# Edits to a minibinder against a Hyphomicrobiales calmodulin

A tryptophan on one of the target's strands is the largest residue in a binding site that spans strands, helices and loops. The target is a protein from Hyphomicrobiales annotated as calmodulin, and the 63-residue minibinder meets it with a strand and two helices. All structures and changes in binding described here are computed, not measured in the laboratory.

Target sequence: MALLGYPPHVTLAIYEGDVVGENEVRRALDEATRNIGAMTLTFDAIRSFEGPPMVLWASPRPSVVLRKIHEAVHATIDPMSCRLHYRPGTWRPHCTLGTQVRNDRREAALAYARNADSVFDVVFDAIDCIYFPPIKPFDLRKIS

Starting binder: LPISIYLPLRFPLTNPTIRSLWLYLRRINEEGSREARERPGEPVFETLDEAFEAAPDRAERRQ

Predicted structure:
Amino acid sequence: MALLGYPPHVTLAIYEGDVVGENEVRRALDEATRNIGAMTLTFDAIRSFEGPPMVLWASPRPSVVLRKIHEAVHATIDPMSCRLHYRPGTWRPHCTLGTQVRNDRREAALAYARNADSVFDVVFDAIDCIYFPPIKPFDLRKIS
Amino acid sequence: LPISIYLPLRFPLTNPTIRSLWLYLRRINEEGSREARERPGEPVFETLDEAFEAAPDRAERRQ
């Protein structure tokens, strides 16, 4: 039962915990879920960076609902408190699939990514927040 | 400690082809992560997000 640490996910924001606390994060989740329901993201590409580190990731088509939930978070907590990669303007929505593929599996993994010939949909019906490290979730919210 | 806000995938993928791809990628990533932890000097990322953050400074590859 030794599996990967996290479930697959799309990150909306990362903050340094000595700058942004739980109360602010809980308010952001409140605002993000107030008027935004479950969303379907259509992933239309599997992409890679050769590295190091090698990264395999799924790229979603633009989504108004995804943009709105991201905007709600960053309207609640000052974007300058967020790591640059997740701020409005520089955020690249993605779902990371893998980062530490064995050397003898790299070509096969890249071939699988290139051979993904279908667009696929994923329903996202929750928002969560964690401290790390270690991984410690503290406020999972379902979105209807 | 840093805090992440994110949208988790919480339910099984229903497309059998995509589910199979996902399970395959997850297995080989877990094997590689296990090997990396056993070797001194290997970079270790606490989250997949940190690996993605490190990688975008390089140009995307077609492969």

(1) The first variant is R26E+R61E, and its predicted binding holds. In the binder's first helix, position 26 leaves target Leu4, and in the second, position 61 loses its salt bridge to target Glu50. Neither contact appears essential, and the starting design remains the running best.

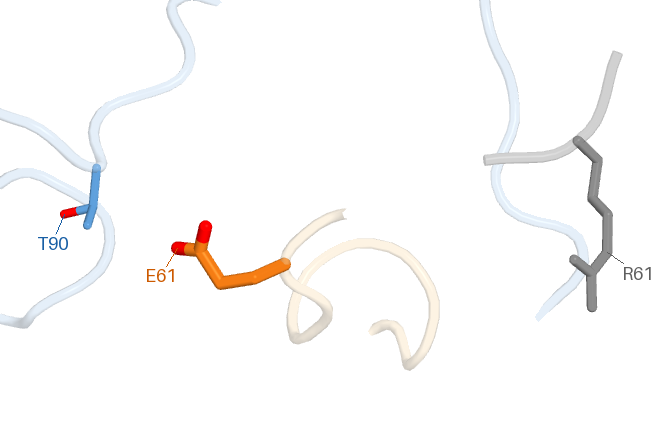
R61E near target Thr90, with the old binder laid onto the new pose, the old side chain gray, the new one orange and the target blue. Throughout, dashed lines are the polar contacts of just the one model drawn; a bond that most other predictions lack is treated as absent in the text.

(2) Think of L1Q+L7I as neutral for predicted binding. Binder Gln1 adds a hydrogen bond to the backbone of target Pro133. On the binder's strand, Ile7 keeps the backbone bond to target Val10 and still touches Leu12 and Phe124, which may be why losing Met39, Ile69 and Ile127 is tolerated. Neither edit is kept.

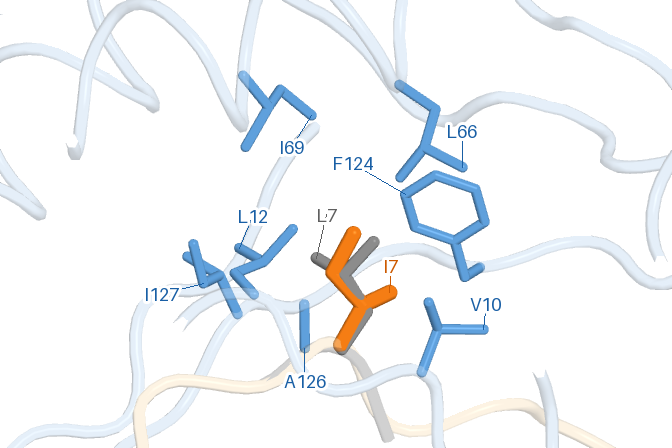
L7I among target Val10, Leu12, Ile69 and Phe124.

(3) Following L48Y+P56K, the modelled complex is far more stable. In the second helix, binder Tyr48 retains leucine's contacts with target Thr96 and Thr99 and extends to Met1, Leu4, Tyr6 and His9. Binder Lys56 reaches target Phe49 and hydrogen-bonds to His85, which proline only touched. Removing a proline may also steady the helix, though the edits cannot be credited separately. This variant becomes the running best.

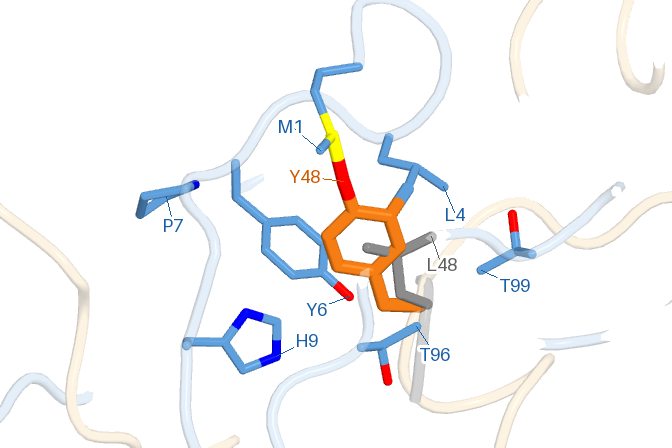
L48Y with target Leu4, Tyr6, His9, Thr96 and Thr99.

(4) For Y6P+L7Y, the consequence is weaker predicted binding. Binder Tyr7 adds target Leu66 and Ile69 to its neighbours, while Pro6 touches the same residues as the tyrosine it replaces. Nearby, binder Ser4 loses target Phe132 and binder Ile5 loses target Leu29, suggesting that the proline or the bulkier ring distorts the strand. The running best stands.

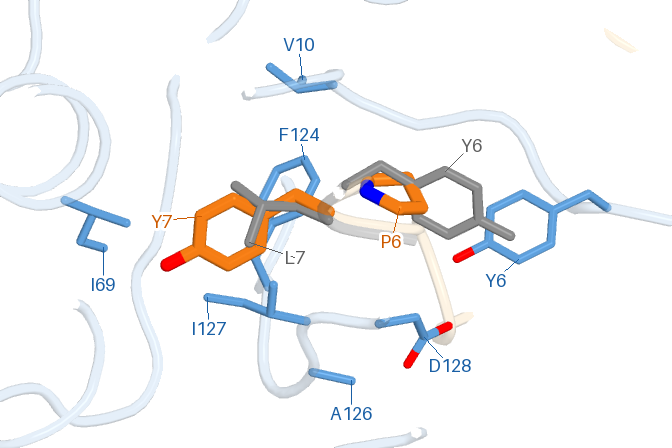
Y6P+L7Y beside target Tyr6, Ile69, Phe124 and Asp128.

(5) Regard L1A+I3Q+E35D as making little difference to computed binding. Binder Ala1 loses the backbone bond to target Gly17. Binder Gln3 gives up target Val25 and Phe138 but stays paired with Tyr15, and binder Asp35 preserves the salt bridge to target Arg102. The beginning of the strand seems forgiving, but the edits are not carried forward.

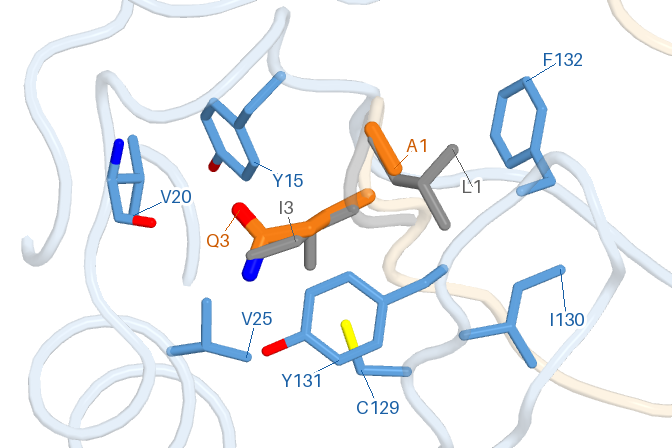
L1A+I3Q near target Tyr15, Val25 and Tyr131.

(6) After I3V+S4E+D49L, the predicted complex is less stable. Binder Val3 keeps most of isoleucine's contacts. Binder Leu49 rests on target Phe132 and cannot make aspartate's hydrogen bonds to target Tyr6, His9 and Thr11, a role that binder Glu4 partly takes over. This polar patch may be less well satisfied, although no edit is isolated. All are dropped.

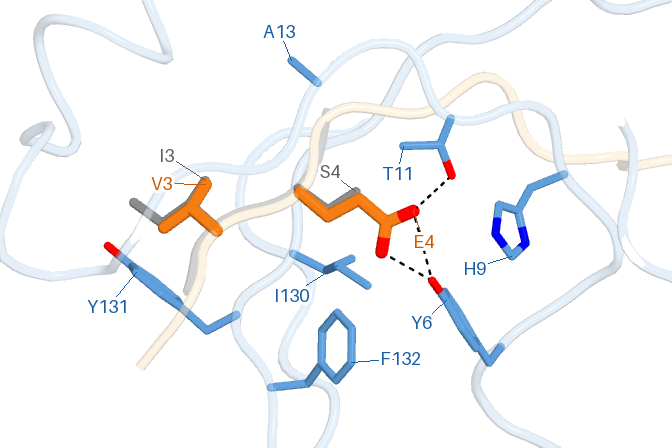
I3V+S4E with target Tyr6, His9, Thr11 and Phe132.

(7) With P2N+L21S, predicted binding holds. Binder Asn2 stays paired with target Phe132 and adds a hydrogen bond to the Gly17 backbone. In the first helix, the short Ser21 only grazes the surface around target Tyr112 that leucine covered. The gain and loss may cancel, or both may be small. The running best is unchanged.

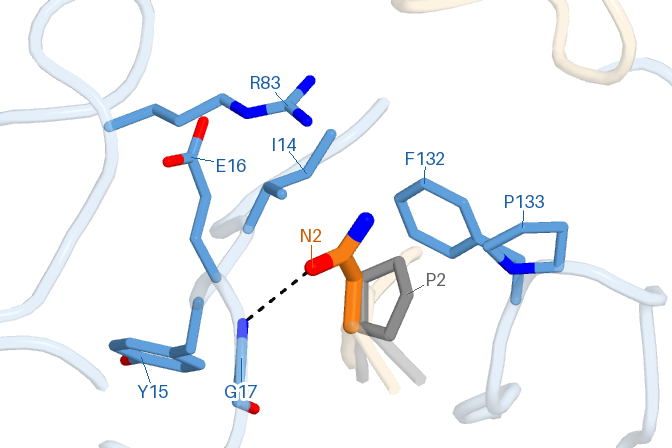
P2N beside target Glu16, Gly17 and Phe132.

(8) Think of A51M+R58K as a downgrade to predicted binding. Binder Met51 extends beyond target Thr99 to Pro53 and Gln100, while binder Asn29, Ser33 and Pro43 lose contacts with that glutamine, as though crowded out. Binder Lys58 also lacks arginine's hydrogen bonds to the backbone of target Glu50 and Pro53. Either edit could be responsible, and neither is kept.

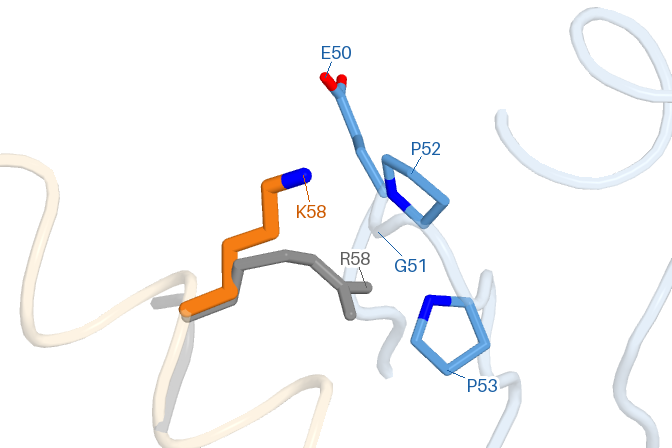
R58K against the target loop from Glu50 to Pro53.

(9) Following L7H+E30M+E50K, the modelled complex is far less stable. Binder positions 30 and 50 have little contact before or after. Binder His7, however, leaves the hydrophobic pocket at target Met39, Phe124 and Ile127 for Val25 and Leu29. The pose shifts, with binder Ser4 replacing Pro2 opposite target Phe132. A plausible reading is that the pocket disfavors a polar ring and the strand slips out of register. The variant is set aside.

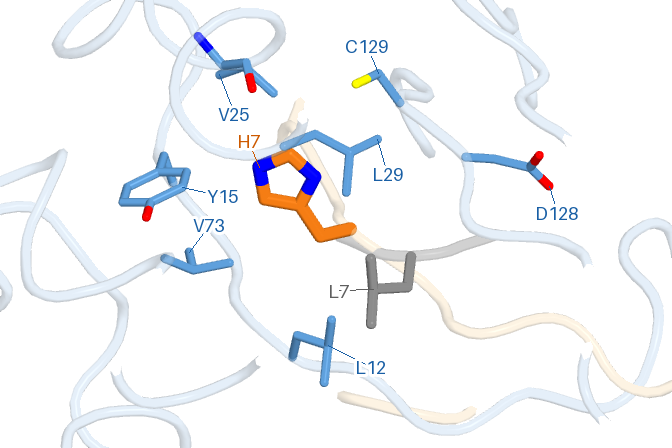
L7H near target Leu12, Val25 and Leu29, with the old binder laid onto the new pose.

(10) For F52E+R62K, predicted binding worsens. Binder Phe52, in the second helix, lies against the rings of target Phe49, Trp57 and His94. Glutamate loses Phe49 and Trp57, and its hydrogen bonds to target Tyr86, His94 and Thr96 probably do not repay the cost of taking a charge out of water. Binder position 62 also loses its salt bridge to target Glu50, so the blame may be shared. The running best stays.

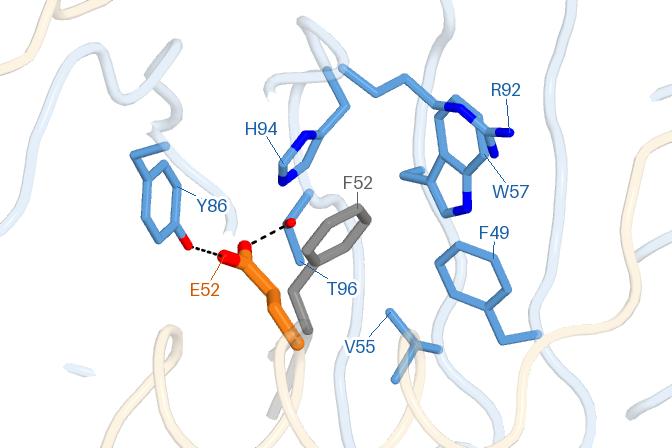
F52E among target Phe49, Trp57, Tyr86 and His94.

(11) Consider W22L+Y48I+K56Y an upgrade to predicted binding. Binder Leu22 keeps target Leu97 but releases Pro8 and Phe120, and binder Ile48 draws back to target His9 and Thr99. Binder Tyr56 retains target Phe49 and His85, adds Arg92 and hydrogen-bonds to the Thr90 backbone. A ring plausibly suits these aromatic and cationic neighbours, though the smaller side chains at 22 and 48 may also fit more easily. This variant becomes the running best.

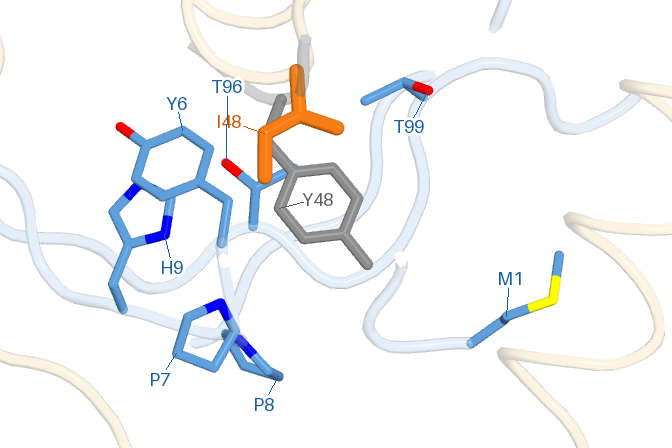
Y48I with target Tyr6, His9, Thr96 and Thr99.

(12) After L1Q+S4K, the computed complex is more stable. Binder Gln1 exchanges nonpolar contact with target Pro133 for hydrogen bonds to the backbone of Pro133 and Pro134. Binder Lys4 keeps serine's contacts, lays its longer chain along target Thr11 and Ile14, and hydrogen-bonds to His9. Since L1Q was part of a neutral pair in variant 2, lysine is the likelier contributor, but it is not tested alone. Both edits join the running best.

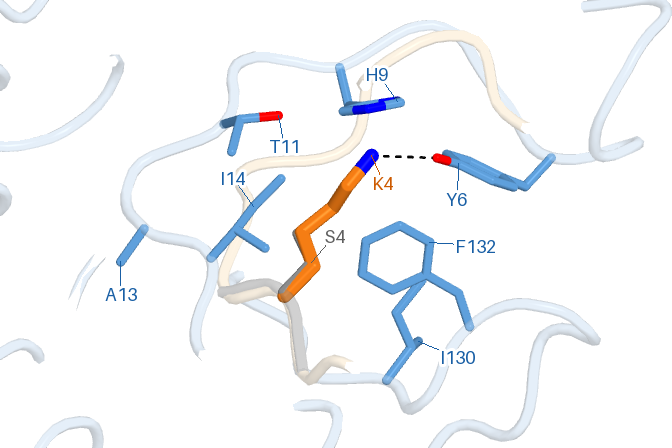
S4K beside target Tyr6, His9, Thr11 and Ile14.

(13) With Q1M+I5N+E31D, predicted binding worsens sharply. Binder Ile5 sits among target Leu12, Tyr15, Val25, Leu29 and Ile127, a greasy setting for an amide. Asn5 moves to where binder Ile3 was, and the strand slips much as in variant 9. Binder Met1 also loses glutamine's hydrogen bonds, and Asp31 loses the salt bridges to target Arg102 and Arg105, so several causes are possible. None of the edits is kept.

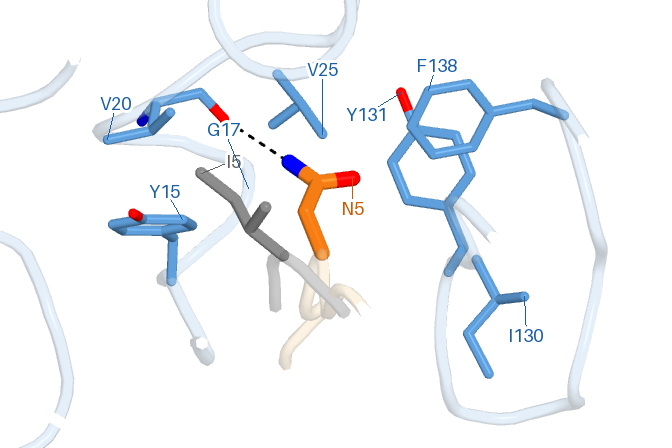
I5N near target Tyr15, Val20, Val25 and Phe138, with the old binder laid onto the new pose.

(14) Think of Q1L+F45Y as neutral for modelled binding. Binder Leu1 returns to nonpolar contact with target Pro133, and Tyr45, in a binder loop, settles against target Pro53, which phenylalanine only brushed. Glutamine's hydrogen bonds seem dispensable, unless the tyrosine compensates. The running best keeps Gln1 and Phe45.

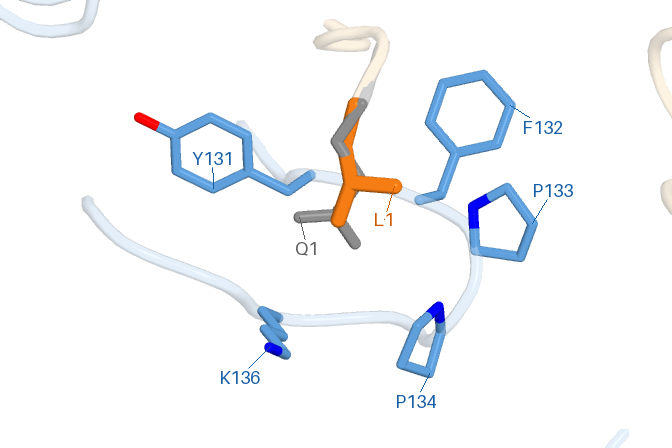
Q1L next to target Tyr131, Pro133 and Pro134.

(15) Following E31D+R58K, the predicted complex is far less stable. Binder Asp31, one methylene shorter than glutamate, again fails to bridge to target Arg102 and Arg105. Binder Lys58 bonds to the backbone of target Gly51 instead of Glu50 and Pro53. Both edits preserve charge and have appeared in other weakened variants, so reach and geometry probably matter at one or both positions. Neither is adopted.

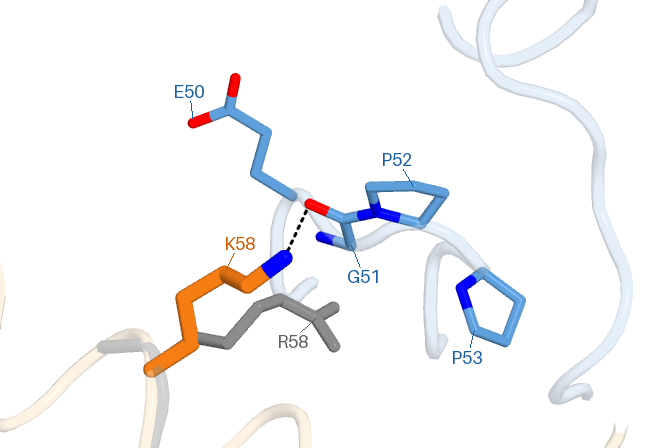
R58K with target Glu50, Gly51, Pro52 and Pro53.

(16) For R10Y+F11N, the consequence is a large fall in predicted binding. In the loop after the binder's strand, Tyr10 gives up arginine's salt bridge to target Asp125 and hydrogen-bonds to Asp128, which loses its side-chain bond with binder Tyr6. Binder Asn11 also lets go of target Asp125. This acidic stretch may prefer a positive partner, though the loss of phenylalanine could matter too. The running best stands.

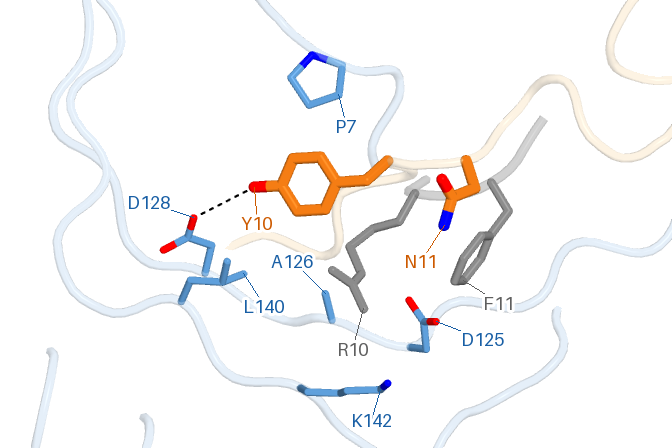
R10Y+F11N near target Pro7, Asp125 and Asp128.

(17) Regard L21H+I28V+A51G as a severe downgrade to predicted binding. Binder His21 trades target Ala113 and Ala116 for Ile46 and Phe120, and hydrogen-bonds to Tyr112 and the Asp117 backbone. Binder Val28 retains target Val101 and Arg105, while binder Gly51 scarcely reaches target Thr99 and may loosen the second helix. The bond from the binder's Tyr6 side chain to target Asp128 disappears, as in variants 15 and 16, but the contacts do not clearly explain so large a loss. The edits are discarded.

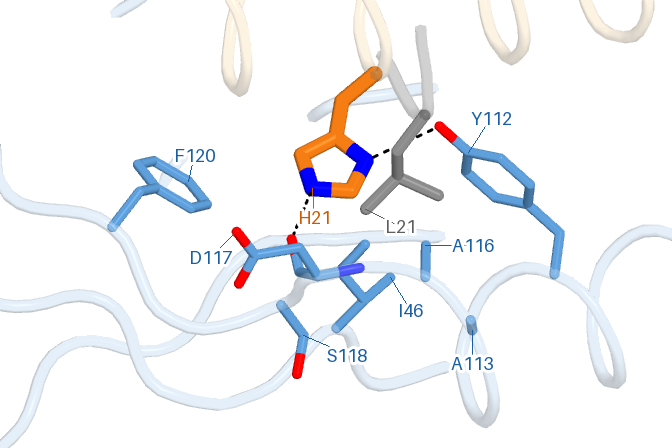
L21H among target Ile46, Tyr112, Asp117 and Phe120.

The best design overall is variant 12. It carries L1Q+S4K+W22L+L48I+P56Y relative to the start and is predicted to bind far better, with a confidently modelled interface.

Final binder: QPIKIYLPLRFPLTNPTIRSLLLYLRRINEEGSREARERPGEPVFETIDEAFEAAYDRAERRQ

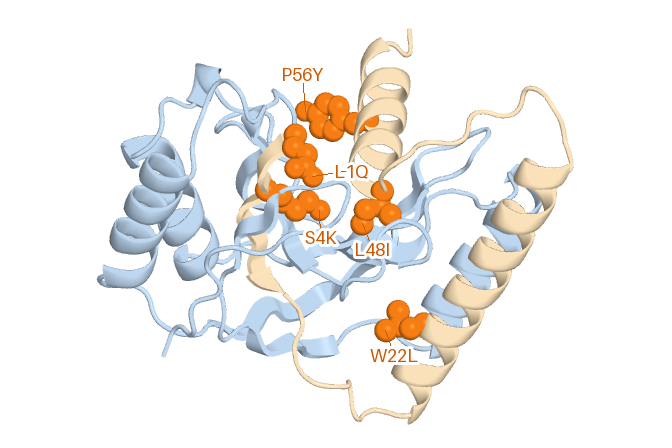
The final complex, with the target pale blue, the binder pale orange and side chains that differ from the start as orange spheres.

The predictions favor a binder strand whose backbone pairs with the target along Val10 to Tyr15 on one side and Asp128 to Phe132 on the other. Aliphatic side chains at binder positions 5 and 7 appear to hold that register, lysine suits position 4, and positions 1 to 3 are more permissive. In the second helix, the favored pattern is Phe52 against target Trp57, Tyr56 beside target His85 and Arg92, and hydrophobic Ile48 and small Ala51 at target Thr99. The first helix offers Leu21 and Leu22 to target Tyr112 and Leu97. The favored polar contacts join binder Arg10 to target Asp125, binder Glu31 to target Arg102 and Arg105, and binder Arg58 to the backbone of the target's Glu50 loop.

Because every variant combines edits, these preferences are inferences. With that caution, the predictions argue against polar residues at binder positions 5 and 7, proline in the middle of the strand, a charge at 52, methionine or glycine at 51, and the loss of Arg10. They also argue against assuming that a side chain of the same charge can stand in for Glu31 or Arg58.